A nanobody against a SUEL-type lectin domain

The starting design is a 118-residue nanobody that rests its three binding loops, the CDRs, against strands and neighbouring loop and helix residues of a SUEL-type lectin domain-containing protein from Nothobranchius.

Target sequence: MASGLLFLLLLGIGGNMFSEAVSPIDHLIVCEDSMAELKCPQDQGIHVYYAVYGRHDTTTCSFGRPPSQLQNVTCFSFTKLITKNCNGKYNCRITASNSEFGDPCVGTYKYLDVAYSCMYPL

Starting nanobody sequence: EVQLVESGGGLVQPGGSLTLSCAASGFTISSSNPAWYRQAPGKKRELVAGVTIFGLTGYMDSVKGRFTISRDNAKNSVYLQMNSLRAEDTAVYYCAAWDQFDLDLDYWGQGTLVTVSS

Predicted structure:
Amino acid sequence: MASGLLFLLLLGIGGNMFSEAVSPIDHLIVCEDSMAELKCPQDQGIHVYYAVYGRHDTTTCSFGRPPSQLQNVTCFSFTKLITKNCNGKYNCRITASNSEFGDPCVGTYKYLDVAYSCMYPL
Amino acid sequence: EVQLVESGGGLVQPGGSLTLSCAASGFTISSSNPAWYRQAPGKKRELVAGVTIFGLTGYMDSVKGRFTISRDNAKNSVYLQMNSLRAEDTAVYYCAAWDQFDLDLDYWGQGTLVTVSS
């Protein structure tokens, strides 16, 4: 079903909903001890809403992991490092590790979850 | 001006419960990533619980299953429900939030004391 933004556009009502037509919010997942790249189109910049390092489900980054490493799904810490290093850039390299972010839950296999969108620069 | 005001601390017996409240003004709590921290005498301030702008919650291991963070966007407030309290939970509890767009801005309340003793 169409999103609330599309529903408002179909009604033909102008107003504040036009600002919500920018790129949808995406998640970049980086498993512990892995690297990845956050990318936007070259004419847009990264905007990070949050970055958390930990685990909040049993299936993300689970391949080959014993179940005991997947059970703590309320583990996380906030980090501002991703926002500081990536906001405004059209690409950004990200590394997920305990040395970068600390270990919020020893014995749990963790991942970095970055909630972001791409935005046109001012 | 941004303010965070904690309330609900006090003296409670082991096994008891308290609800901490944090009222925000000067910004909208629903567009931030609020958290509760605590600091016991002689220890580092530590994250107790957090909730992201999209509702993802997390807890430190020692409080998991006993504490619940929530927010009420209509009241611009964040809560910490603390059940099954133990002596080790004795600390000053701080509400905090950070601005994702200006990394130099951390907002902290003044703290509310929780004492768990018989």
């Amino acid at each position: 079903m169409a999103s609330g933004l599309l529903f408002l556009l179909l009604l033909g009502i102008g107003g504040n909903m036009f600002s919500e037509a920018v790129s949808p919010i995406d998640h970049l997942i980086v498993c512990e001890d892995s690297m990845a790249e956050l990318k936007c189109p070259q004419d847009q910049g990264i905007h990070v809403y949050y970055a958390v390092y930990g685990r909040h489900d049993t299936t993300t980054c689970s391949f080959g992991r014993p179940p005991s490493q997947l059970q703590n799904v309320t583990c996380f810490s906030f980090t501002k490092l991703i926002t500081k290093n990536c906001n405004g850039k059209y690409n950004c390299r990200i590394t997920a590790s305990n040395s970068e972010f600390g270990d919020p839950c020893v014995g749990t296999y963790k991942y970095l979850d970055v909630a972001y969108s791409c935005m046109y620069p001012l | 001006e941004v303010q965070l005001v904690e309330s609900g601390g006090g003296l409670v017996q082991p096994g008891g419960s308290l609800t901490l409240s944090c009222a925000a003004s000067g910004f909208t709590i629903s567009s931030s990533n609020p958290a509760w921290y605590r600091q016991a005498p002689g220890k580092k301030r530590e994250l107790v619980a957090g909730v992201t702008i999209f509702g993802l919650t997390g807890y430190m291991d020692s409080v998991k299953g006993r504490f619940t963070i929530s927010r009420d966007n209509a009241k611009n407030s964040v809560y910490l429900q603390m059940n099954s309290l133990r002596a080790e939970d004795t600390a000053v509890y701080y509400c905090a939030a950070w601005d994702q767009f200006d990394l130099d801005l951390d907002y902290w309340g003044q703290g509310t004391l929780v004492t768990v003793s018989s």

Every structure and binding outcome here is a computer prediction, not a measurement. Numbering runs sequentially along each chain and follows no antibody scheme.

Target F78 is surrounded by binder N33 and A35 from CDR1, T52 from CDR2 and W98 from CDR3, and N33 also hydrogen bonds to the backbone of target Y49. In CDR2, I53 and F54 lie against target Y49 and Y50, L56 meets target H56, and Y59 makes a backbone-to-backbone hydrogen bond with target T74. The binder's framework residues D61 and K64 hydrogen bond to target N72. In CDR3, Q100, F101 and L103 touch target Y49, H47 and T83 respectively, while D106 forms a salt bridge with target K80.

Each round makes one swap in the binder and compares it with the running best, initially the starting design.

Round 1 tries W98→E in CDR3, which is predicted to be harmless. Tryptophan lies against target F78 and K80, whereas glutamate keeps only the K80 contact. A negative charge near that lysine may make up for the lost aromatic packing. With no advantage to the swap, W98 stays.

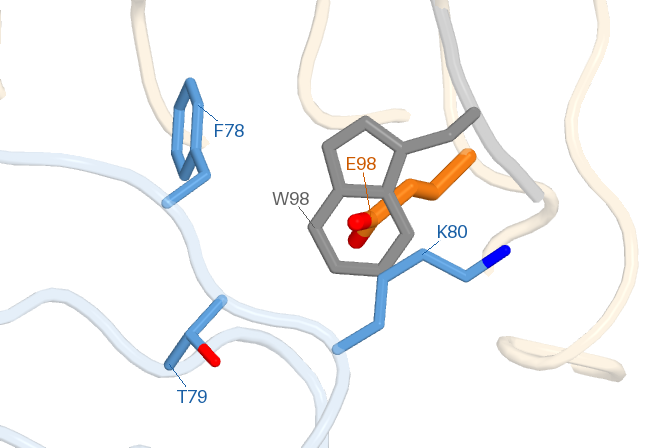
Binder W98→E beside target F78, T79 and K80, with the old side chain in gray, the new one in orange and target residues in blue. These views use one predicted model apiece and draw its polar contacts as dashes; some don't hold up in repeat predictions, and the text doesn't count them.

Round 2 makes Y59→P in CDR2, and the design is about as likely to bind as before, by the model. Tyrosine has both packing and a backbone hydrogen bond with target T74, but proline only grazes it. Binder K64 also loses its hydrogen bond to target N72, while binder L56 gains contact with target F76. Either those bonds contribute little or the new packing offsets them. The swap is not kept.

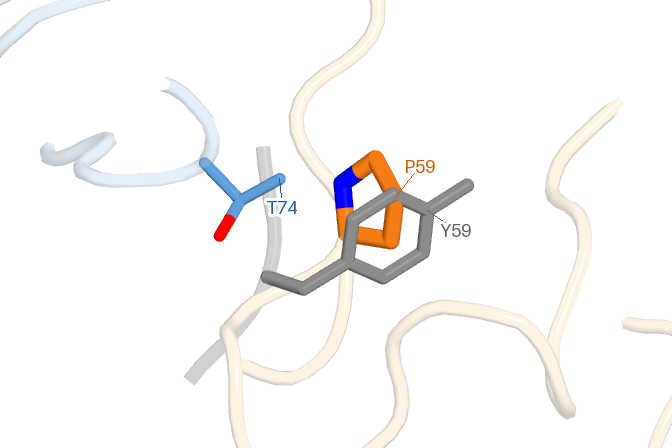
Binder Y59→P beside target T74.

In round 3, L103→R in CDR3 is predicted to make no real difference. Leucine rests on T83 in a target helix. Arginine gives that up and only brushes target K80, which shares its positive charge. This suggests that the leucine contact is dispensable, and the running best is unchanged.

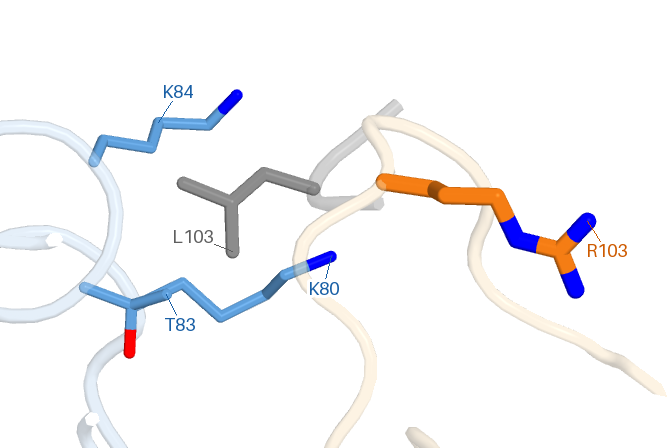
Binder L103→R with target K80, T83 and K84.

Round 4 tries L103→Q, and the prediction is again neutral. Glutamine keeps the contact with target T83, hydrogen bonds to the backbone of target V48, and bonds through its own backbone to target K80. Binder L56 also reaches target F76. New hydrogen bonds need not pay, perhaps because polar groups must give up water to form them. Leucine remains.

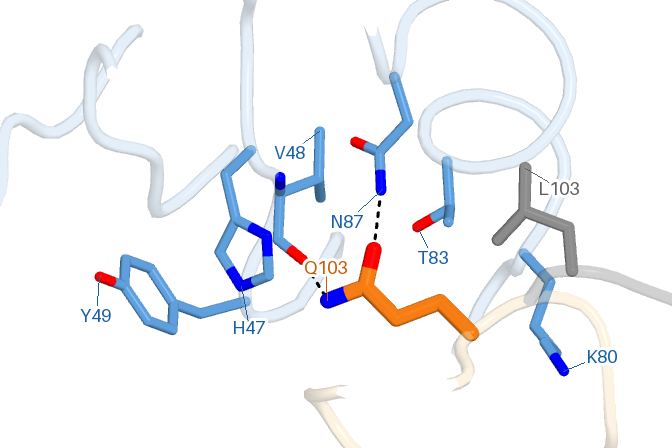
Binder L103→Q, with the old binder laid onto the new pose, among target H47, V48, Y49, K80, T83 and N87.

Round 5 brings G58→S in CDR2, leaving the design less likely to bind, by the model. Glycine sits just within reach of target T74 and F76. The serine variant cannot be placed reliably on the target, so its contacts offer no explanation. There may be too little room for a side chain, or the backbone may need glycine's flexibility. G58 stays.

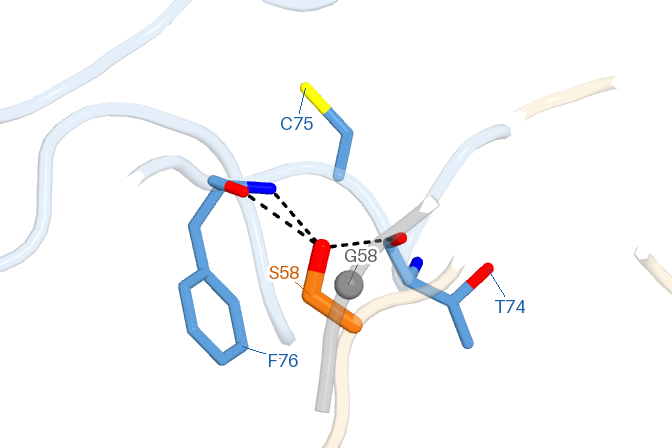
Binder G58→S near target T74, C75 and F76.

The swap in round 6, Q100→V in CDR3, is predicted to be helpful. Both side chains lie against target Y49, but a compact, nonpolar valine may suit the aromatic ring better than a flexible, polar glutamine. Binder D106 also gains packing against its salt-bridge partner, target K80. V100 is carried forward in the new running best.

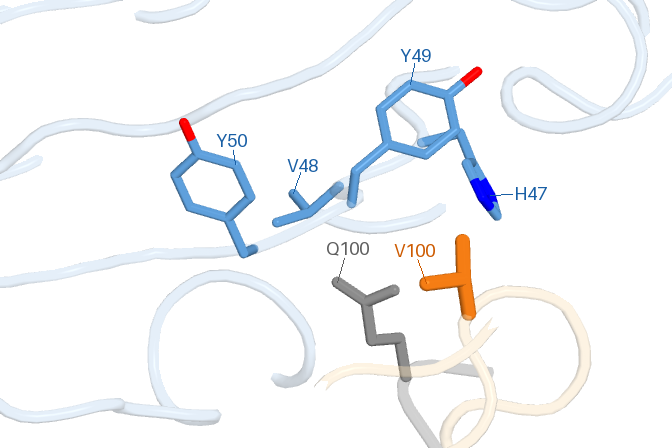
Binder Q100→V with target H47, V48, Y49 and Y50.

Round 7 makes Y59→H, and by the model this design is more likely to bind. In the running best, tyrosine holds target T74 only through the backbone hydrogen bond. Histidine keeps that bond and also nestles against T74, so its smaller, polar ring may fit this target loop better. The running best now carries H59 and V100.

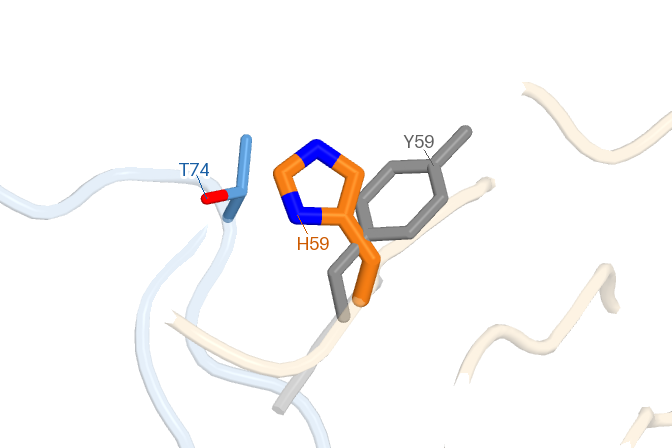
Binder Y59→H beside target T74.

For round 8, F101→D in CDR3 is predicted to be harmless. Phenylalanine makes only glancing contact with target H47 in the running best, and aspartate does the same. When an aromatic ring and a small acid serve equally well, the side chain probably contributes little. F101 is retained.

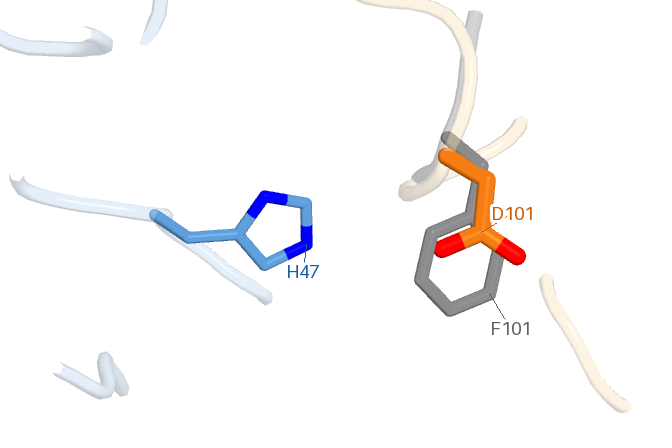
Binder F101→D beside target H47.

Round 9 tests I53→Y in CDR2, a swap predicted to be harmful. Isoleucine now only skims target Y49 and Y50. Tyrosine settles against Y49, but binder L56 loses its contact with target Y50. The larger ring may shift the loop, gaining a local contact at the cost of a more useful one nearby. I53 stays.

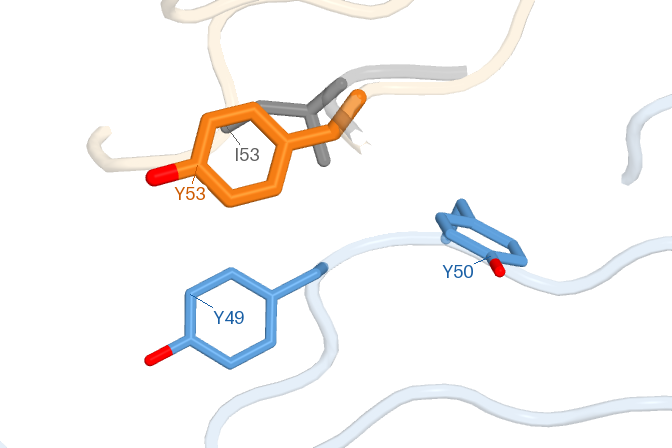
Binder I53→Y with target Y49 and Y50.

With V51→W in CDR2, round 10 gives a design that is less likely to bind, by the model. Neither residue does more than graze target F78. Elsewhere, binder L47 gains contact with target F78 and binder L56 with target V52, so the contacts do not explain the decline. Tryptophan might disturb the nanobody's own packing. The swap is dropped.

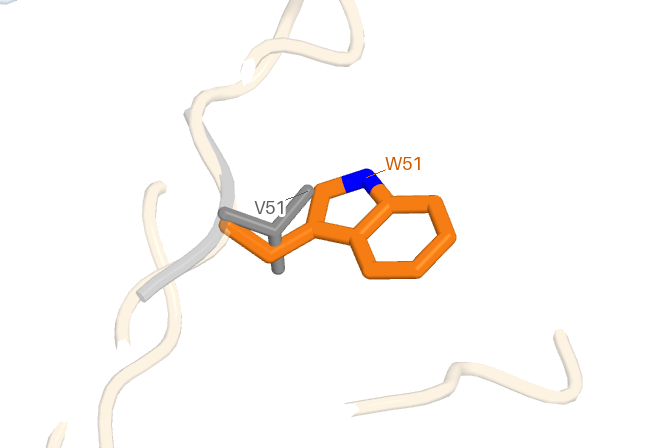
Binder V51→W, with no target residue close enough to be drawn.

Round 11 introduces G50→I in CDR2, which is predicted to be very harmful. Glycine lies lightly against target F76 and F78, and isoleucine presses on both. Binder I53 and K64 also gain contacts, with target Y49 and T74 respectively. However, binder A35 leaves target F78, binder T52 leaves target F76, and binder H59 loses its backbone bond to target T74. The added bulk seems to act as a wedge between the surfaces, and glycine stays.

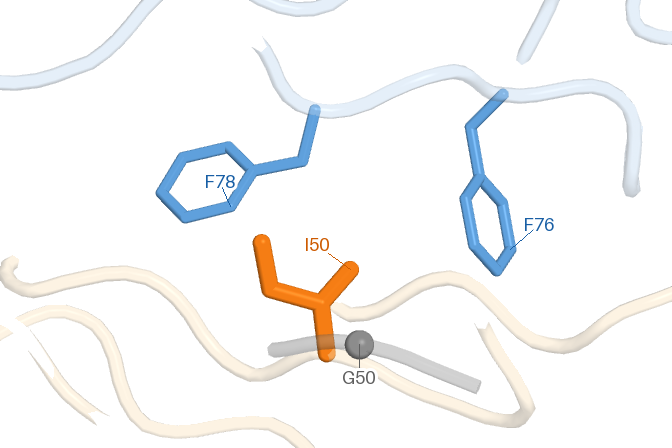
Binder G50→I with target F76 and F78.

In round 12, F54→Y in CDR2 makes binding less likely, by the model. Phenylalanine sits among target I25, Y49, Y50 and A115. Tyrosine keeps the others but loses A115, and binder L56 comes away from target Y50. The only chemical difference is a hydroxyl group, which may be awkward to accommodate in this largely nonpolar patch. F54 remains.

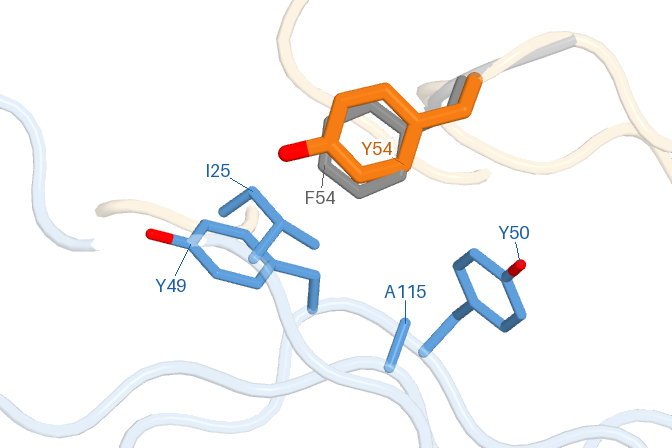
Binder F54→Y among target I25, Y49, Y50 and A115.

Round 13 tries G50→A, and it is predicted to be harmful, though less so than isoleucine. Alanine makes firmer contact than glycine with target F76 and F78, yet binder A35 again loses F78 and binder T52 again loses F76. Even a methyl group appears to displace its neighbours, and a larger group appears to cost more. The running best keeps G50.

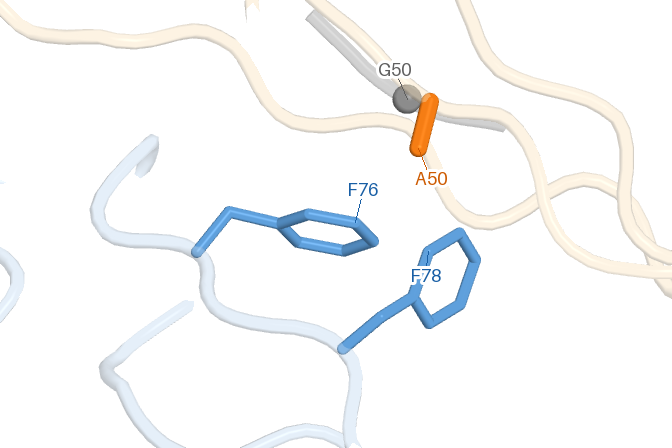
Binder G50→A with target F76 and F78.

After G58→Y in round 14, the design is far less likely to bind, by the model. Glycine's light contact with target T74 and F76 gives way to an arrangement too uncertain to interpret. Since serine is unfavourable here and tyrosine much more so, a shortage of space is a reasonable inference. The swap is set aside.

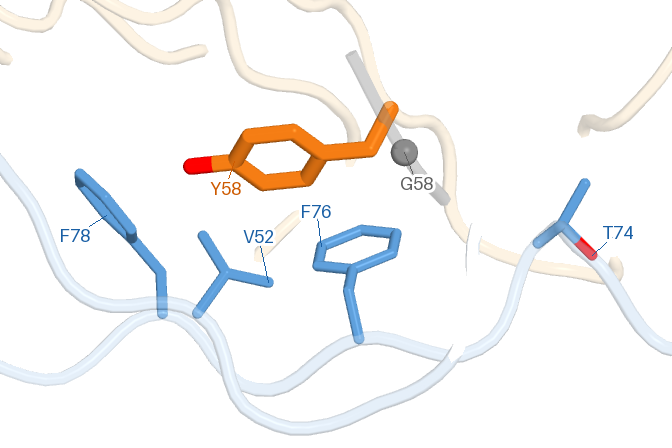
Binder G58→Y near target V52, T74, F76 and F78.

Round 15 makes T52→Y in CDR2, predicted to be strongly harmful. Threonine sits against the rings of target Y50, F76 and F78. Tyrosine touches all of these and adds target V52, while binder I53 gains target Y49 and binder L56 loses target F76. A large ring probably crowds a site that the short threonine already fills, so T52 stays.

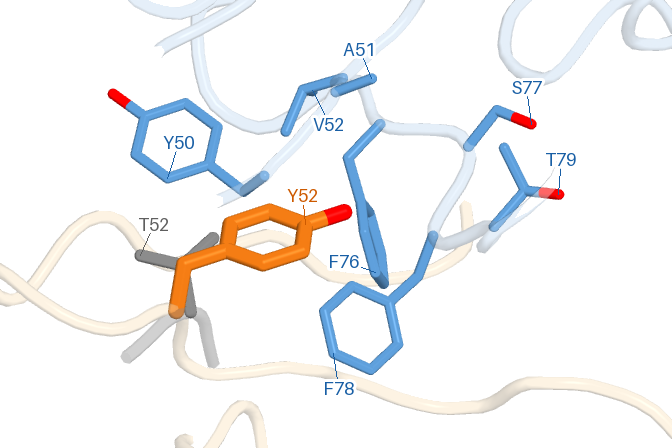
Binder T52→Y among target Y50, A51, V52, F76, S77, F78 and T79.

Round 16 tests L56→V in CDR2, and by the model binding becomes much less likely. Leucine spans target Y50, H56 and F76 in the running best, but valine reaches only H56. Valine is also nonpolar but one carbon shorter, and it apparently cannot bridge these rings. Leucine is kept.

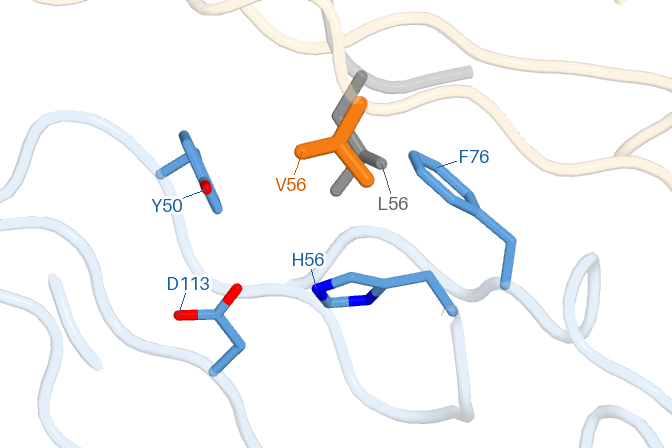
Binder L56→V with target Y50, H56, F76 and D113.

In round 17, L56→W is likewise predicted to be very harmful. Tryptophan retains target Y50, H56 and F76 and adds target V52, so lost contacts cannot account for the result. Its broad, rigid ring may fit poorly. Taken with valine, it suggests that this site selects for size and shape as well as nonpolar character. L56 stays.

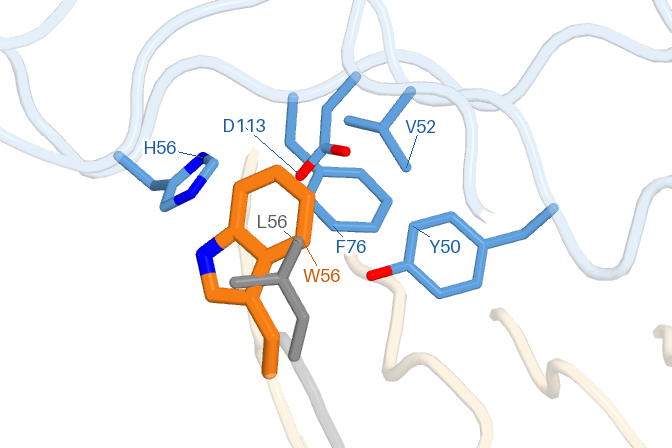
Binder L56→W with target Y50, V52, H56, F76 and D113.

Round 18 brings P34→L in CDR1, which is predicted to be helpful. Proline and leucine both scarcely reach target F78, so direct contact does not explain the gain. Replacing proline restores a backbone NH and relaxes a constraint on the chain, which may help seat the neighbouring binder residues N33 and A35. Leucine may also pack better within the nanobody. The swap is kept.

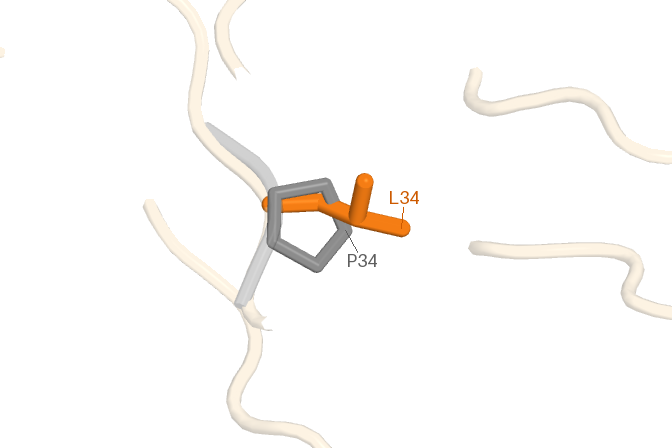
Binder P34→L, with no target residue near enough to be drawn.

The best design of the series combines P34→L, Y59→H and Q100→V. By the model, it is far more likely to bind than the starting design, and its interface is predicted with confidence.

Final nanobody sequence: EVQLVESGGGLVQPGGSLTLSCAASGFTISSSNLAWYRQAPGKKRELVAGVTIFGLTGHMDSVKGRFTISRDNAKNSVYLQMNSLRAEDTAVYYCAAWDVFDLDLDYWGQGTLVTVSS

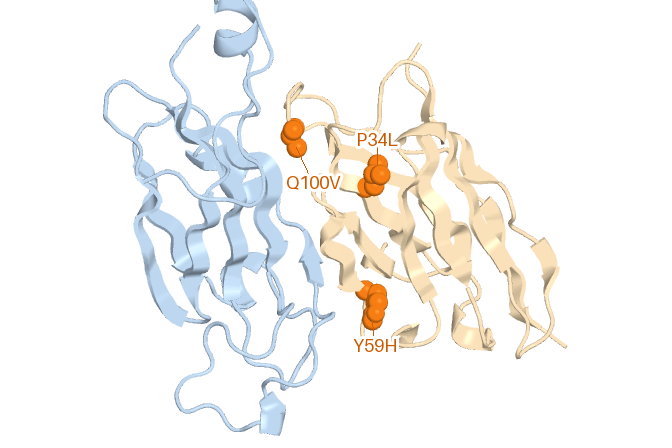
The whole final complex, with the target in pale blue, the binder in pale orange and the changed side chains L34, H59 and V100 as orange spheres.

The predictions favour a binder that fits closely over the target's aromatic residues Y49, Y50, F76 and F78. CDR2 carries much of that fit, with a short threonine at 52, a phenylalanine at 54 and a medium-sized, nonpolar leucine at 56. Binder N33, A35 and W98 gather around target F78, with N33 also bonding to the backbone of target Y49, and framework L47 rests on target F76 and S77. A compact, nonpolar valine is favoured at binder position 100, against target Y49, and leucine is preferred to proline at 34.

Polar contacts border this patch. Binder H59 holds target T74 through both backbone and side chain, binder D61 hydrogen bonds to target N72, and binder D106 pairs with target K80, although no swap tests those aspartates. Binder positions 98, 101 and 103 tolerate the charged or polar replacements tried, without predicted gain.

What the predictions disfavour most is a change of size within CDR2. They favour keeping glycine at binder positions 50 and 58, and avoiding large aromatic side chains at 51, 52, 53 and 56, a shorter side chain at 56 and an added hydroxyl at 54. On this surface, an extra contact is predicted to be worth little if it unsettles the packing around it.